Student: The target is a putative quinol monooxygenase from Rhodobacterales.

Target sequence: MTEFCISAGIEATGVLPLAETEALLAGLVRATATEPGCIAFEIRQSLEDPRKFTLWERWTSEAALKAHYDYPHTRHVLETGATRVVYIEKLGAIGQAVPAPAQE

Starting minibinder: GEERERLVRFPVRATFRVEGDRVYFEYEAYVPEPYYYKVQRAFMEALLSALDGESPEEAEEKVREVVREVVEEYERQ

Computed backbone of the complex, before any changes:
Amino acid sequence: MTEFCISAGIEATGVLPLAETEALLAGLVRATATEPGCIAFEIRQSLEDPRKFTLWERWTSEAALKAHYDYPHTRHVLETGATRVVYIEKLGAIGQAVPAPAQE
Amino acid sequence: GEERERLVRFPVRATFRVEGDRVYFEYEAYVPEPYYYKVQRAFMEALLSALDGESPEEAEEKVREVVREVVEEYERQ
Repeated sequence: MTEFCISAGIEATGVLPLAETEALLAGLVRATATEPGCIAFEIRQSLEDPRKFTLWERWTSEAALKAHYDYPHTRHVLETGATRVVYIEKLGAIGQAVPAPAQE
Repeated sequence: GEERERLVRFPVRATFRVEGDRVYFEYEAYVPEPYYYKVQRAFMEALLSALDGESPEEAEEKVREVVREVVEEYERQ
């Protein structure tokens, strides 16, 4: 089974004050961590331009990422229009971790 | 109001630009609030299709179909 890994760049749109956008994204990180298909979901804010954010995401499968967009916490953020995607890049692992062997 | 309606543009323009292993979105249109989620989800699905090797033309057609649906729904109101 191969992980589905991406990086993405997003920007605050200005529809909400930046502090409110930051709070929405912080809540998204906390809620996304509870999804069964989420291995890692991190958001970092640019030090040079605080409206820019970089996401690092690891999912158990591409289907898990698609399911992420159906969760209420994700829908909530997207419904505000507070952010827009600037880029996304699919990533391959270098030395990807081997899944633990099945156990009885 | 009337000024907000003049700023809404349909169809929504979304242009895929590929640079090596990275796909960029270029937004230009304001989409009315009820449709933010639907449009952004469609863009994500089209992007994933392109990353899986679907042609850019096919990925863009998926976006166009969703935009068409949004326009039809908006105009029925």

Every structure and every verdict on binding here is computed, not measured.

What does R22H/V23Y/Y37K do to the binder?

Tutor: It is predicted to be damaging. In the starting design, our baseline, binder R22 forms a salt bridge with target E89, V23 pairs backbones with target I88, and Y37 hydrogen-bonds to target Y69 and D70. The variant has no reliable placement, so no single swap can be blamed.

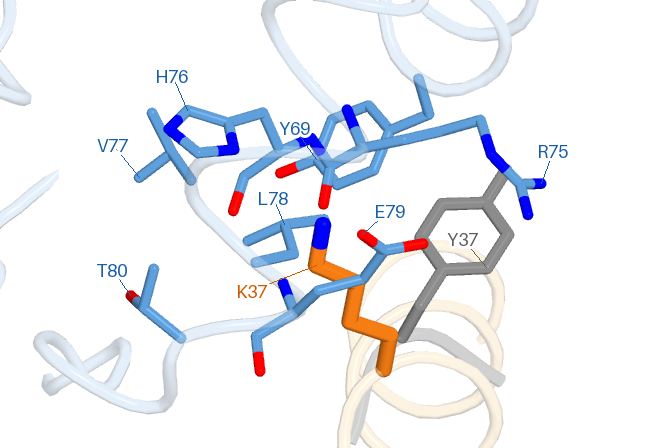
Y37K overlaid on the starting pose near target Y69, R75 and L78, with the old side chain gray, the new orange and target residues blue. The close-ups each come from a single predicted structure, whose polar contacts are dashed; the description keeps to bonds found in a majority of the models.

Student: What about V23T/Y24E/L48I?

Tutor: These swaps are predicted to destabilize the complex. Binder Y24 normally rests on target Y87, and L48 on target F4, E62, L65 and K66. Glutamate and isoleucine may fit those surfaces poorly, but the new pose is uncertain.

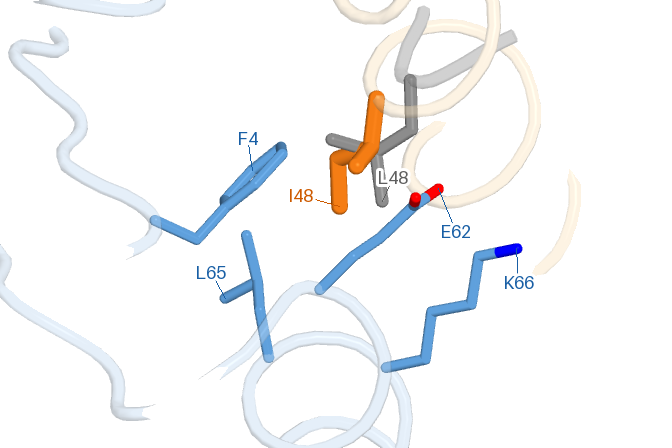
L48I beside target F4, E62, L65 and K66.

Student: And F25L/E33R/L47M/L48F?

Tutor: This variant is predicted to be advantageous and becomes the baseline. On the binder's first helix, M47 reaches target V85 and Y87 as well as I88, while F48 keeps target F4 and L65 and trades E62 and K66 for I88. L25 retains the backbone bond to target V86, and R33 only grazes the target. Fuller hydrophobic coverage may explain the gain, though no swap is isolated.

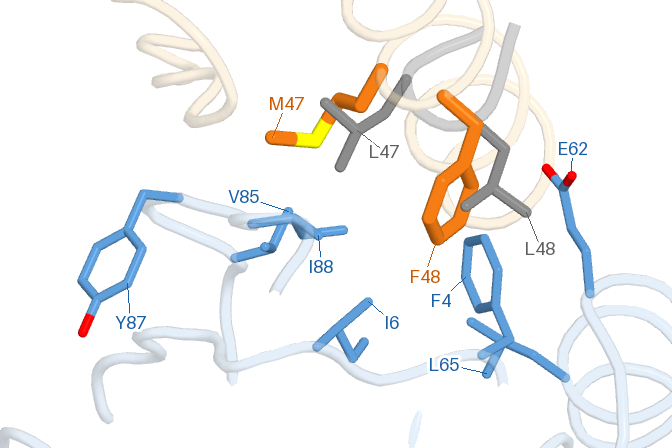
L48F and L47M among target F4, L65, V85, Y87 and I88.

Student: How does R22Y/Y24F/M44W fare?

Tutor: It is predicted to be severely damaging, with no dependable pose. Binder M44 lies against target Y69 and I88, where tryptophan may be too bulky. Tyrosine at 22 also lacks the charge to pair with target E89.

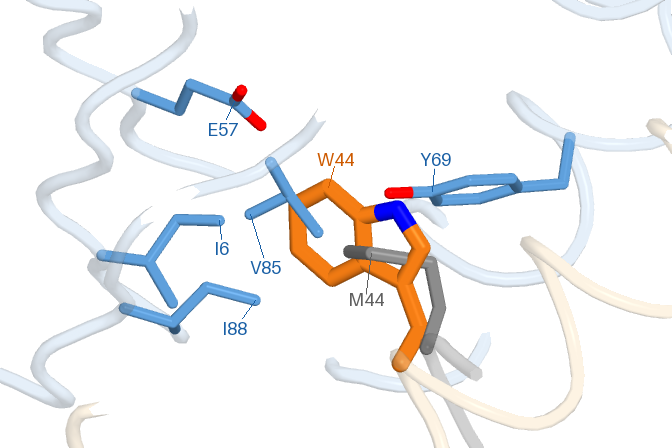
M44W near target Y69, V85 and I88.

Student: What happens with R22M/V23F/Y27I?

Tutor: The prediction is a destabilized complex. On the binder's second strand, M22 loses the salt bridge, F23 the backbone bond to target I88, and I27 the contact with target R84. The pose shifts and L25 unpairs from target V86, suggesting that the joined strands peel apart.

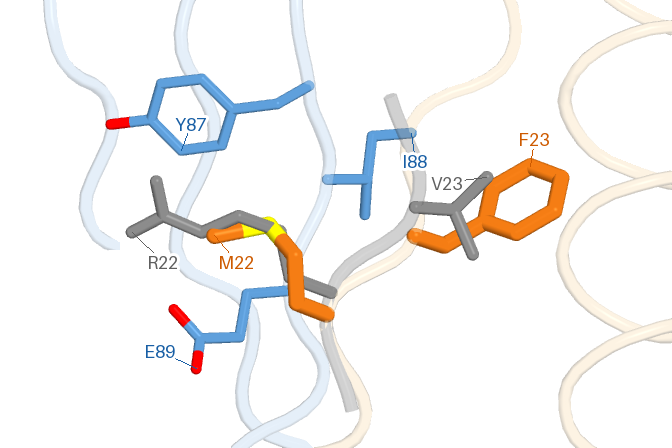
R22M and V23F beside target Y87, I88 and E89.

Student: And Y37K/F48V?

Tutor: That pair is predicted to destabilize the complex greatly, leaving its arrangement unclear. Two aromatic rings disappear from the binder helix. Lysine would bring positive charge near target R75, and valine is probably too short to span target F4, L65 and I88.

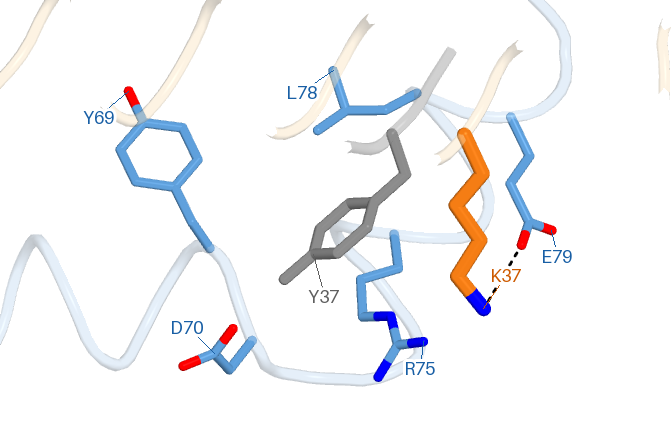
Y37K near target Y69, D70, R75 and L78.

Student: What about R22L/Y36S/Y37Q/Q40H?

Tutor: It is predicted to be damaging. Binder L22 cannot form the salt bridge, and little S36 gives up most of the packing on target E79 to G81. Q37 loses the hydrogen bonds to target Y69 and D70, and H40 the one to target L78. A new salt bridge from binder D21 to target K90 apparently cannot compensate.

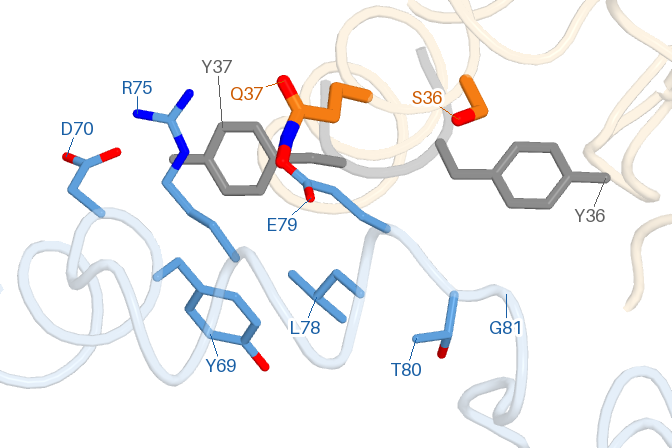
Y37Q and Y36S beside target Y69, D70 and L78 to G81.

Student: What does R33K do alone?

Tutor: It is predicted to be tolerated, with essentially no change, so the baseline keeps R33. Both positive side chains merely brush target E79.

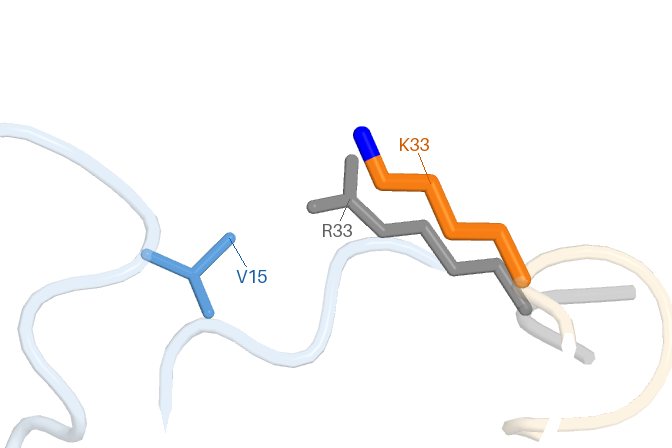
R33K near target V15.

Student: And M44I?

Tutor: This swap is predicted to stabilize the complex and is carried forward. Binder I44 still touches target Y69 but meets V85 instead of I88. A compact, branched hydrophobic group seems to suit this space, even though binder Y27 loses its backbone hydrogen bond to target R84.

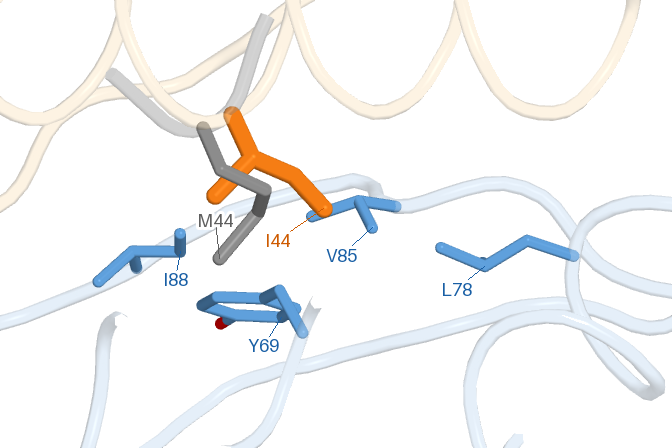
M44I among target Y69, L78, V85 and I88.

Student: How about F10Y/D21G?

Tutor: Together they are predicted to be damaging. Binder position 10 makes no lasting contact either way, but D21 pairs backbones with target K90, and G21 does not. Glycine's flexibility may loosen the loop leading into the binding strand.

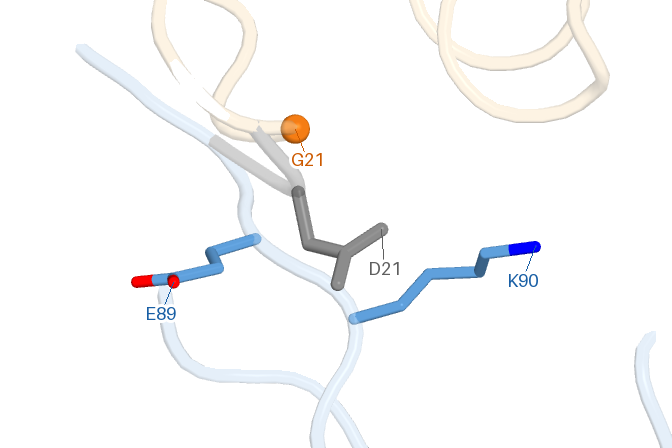
D21G beside target E89 and K90.

Student: What comes of R9E/T15S/P34S?

Tutor: The trio is predicted to be advantageous and joins the baseline. None of these binder positions steadily touches the target before or after, so the contacts do not explain the gain.

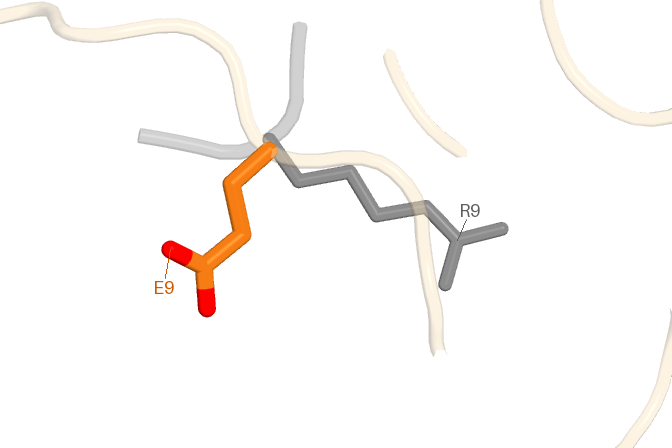
R9E, with no target residue close enough to draw.

Student: And V23A?

Tutor: It is predicted to be severely damaging. Binder A23 keeps the backbone bond to target I88 but loses valine's packing against it. Valine also favors strands more than alanine does, so it may both cover I88 and hold the binder strand in shape.

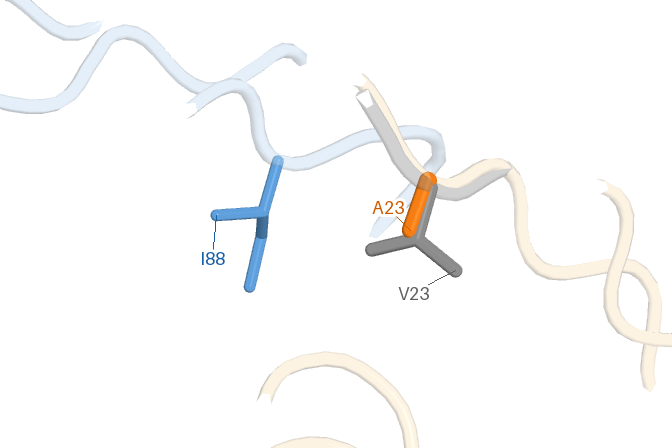
V23A beside target I88.

Student: What about Y27K/L51M?

Tutor: Strong destabilization is predicted. Binder K27 still lies against target R84, and M51 against target I88 and K90, but V23 loses its packing on I88. Placing lysine beside arginine may add repulsion, although the two swaps cannot be separated.

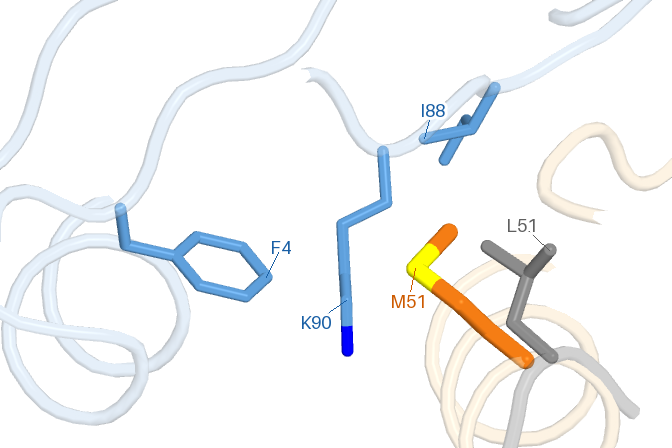
L51M near target F4, I88 and K90.

Student: How does Y27N/Y36R fare?

Tutor: It is predicted to stabilize the complex, giving a new baseline. Binder N27 stays against target R84 and adds a hydrogen bond to the V85 backbone. Where Y36 lay across target E79 to G81, R36 hydrogen-bonds to the backbone of E79 and T80. These donors plausibly satisfy exposed carbonyls, together outweighing the lost bond from binder Q40 to target L78.

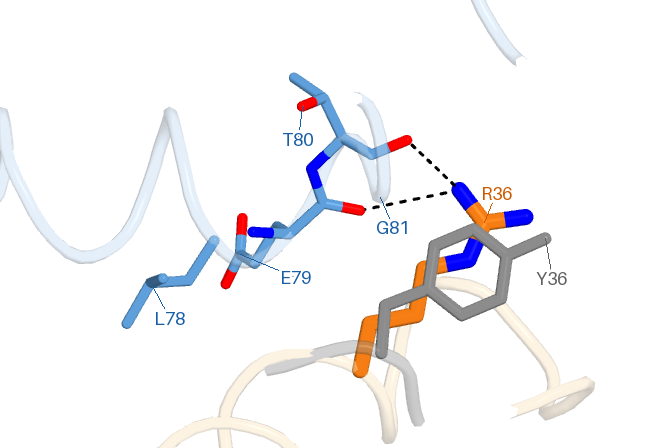
Y36R beside target L78, E79, T80 and G81.

Student: And R4V/V8E/V70L?

Tutor: These are predicted to be tolerated without real gain, and the baseline stays. All three binder positions, in a loop and the second helix, lack steady target contact before and after.

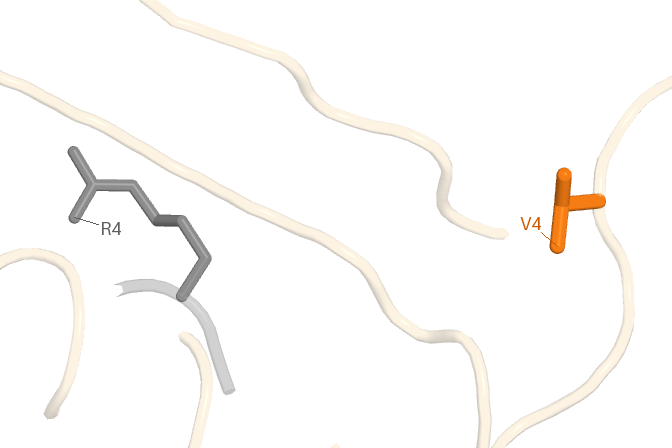
R4V with the old binder overlaid on the new pose and no target residue close enough to draw.

Student: What does V23A/N27D/A29M do?

Tutor: It is predicted to destabilize the complex sharply. Binder D27 gains a salt bridge to target R84 but loses the hydrogen bond to V85, and M29 makes no lasting contact. A23 again gives up packing on target I88, a likely cause given its effect alone.

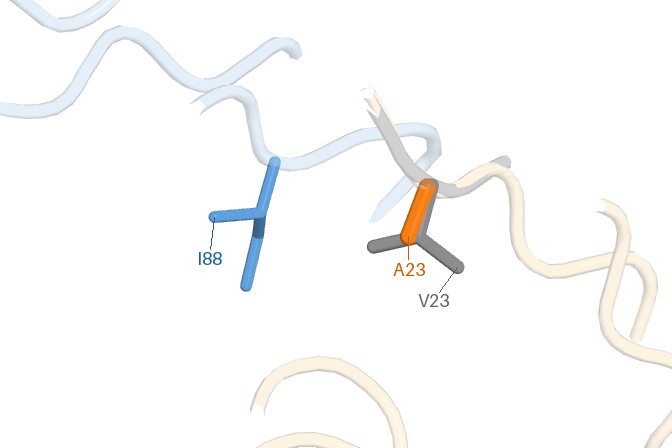
V23A next to target I88.

Student: And D21G/N27D/R33Q/F48L?

Tutor: This variant is predicted to be damaging. Binder L48 touches target L65 and K66, abandoning the F4, I6 and I88 that phenylalanine reaches. G21 loses the backbone bond to target K90, while Q33 remains peripheral. These losses seem to outweigh the salt bridge from D27 to target R84.

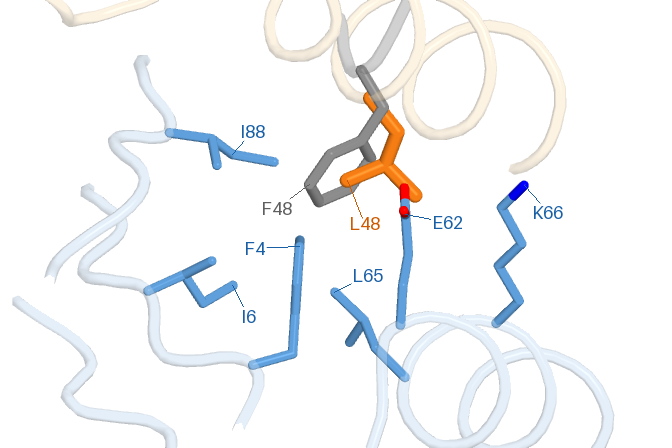
F48L among target F4, I6, L65, K66 and I88.

Student: Which design is best overall?

Tutor: The baseline carrying R9E/T15S/F25L/Y27N/E33R/P34S/Y36R/M44I/L47M/L48F. It is predicted to form a far more stable complex than the start, with a confidently modelled interface.

Its sequence: GEERERLVEFPVRASFRVEGDRVYLENEAYVPRSYRYKVQRAFIEAMFSALDGESPEEAEEKVREVVREVVEEYERQ

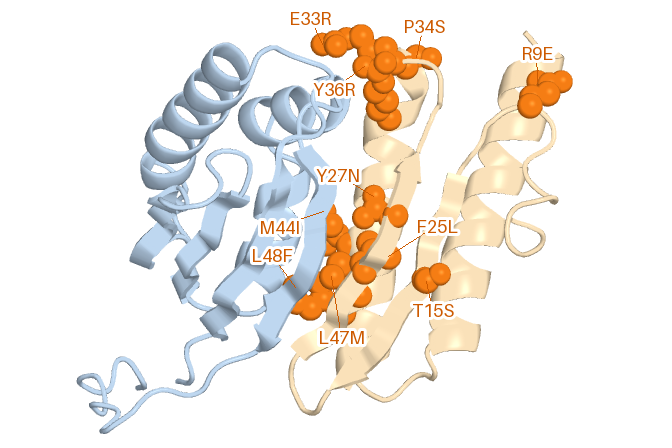
The whole final complex, with the target pale blue, the binder pale orange and side chains that differ from the start as orange spheres.

Student: What does this target want from a binder?

Tutor: The predictions favor a strand paired along target R84 to K90, with a helix packed beside it. Binder D21, V23 and L25 supply the backbone pairing, and valine's side chain at 23 has direct support from a single swap. Around them, the favored design has positive R22 facing target E89, aromatic Y24 on target Y87, and a hydrogen-bond donor at 27.

On the helix, they favor branched I44 against target Y69, with hydrophobic M47, aromatic F48 and L51 covering the patch around target F4, L65 and I88. Binder R36, Y37 and R41 add polar links to target E79, T80 and D70.

They argue against alanine at 23 and, less certainly because those swaps come in groups, against glycine at 21, lysine at 27, tryptophan at 44, smaller residues at 48, and replacing R22 or Y37.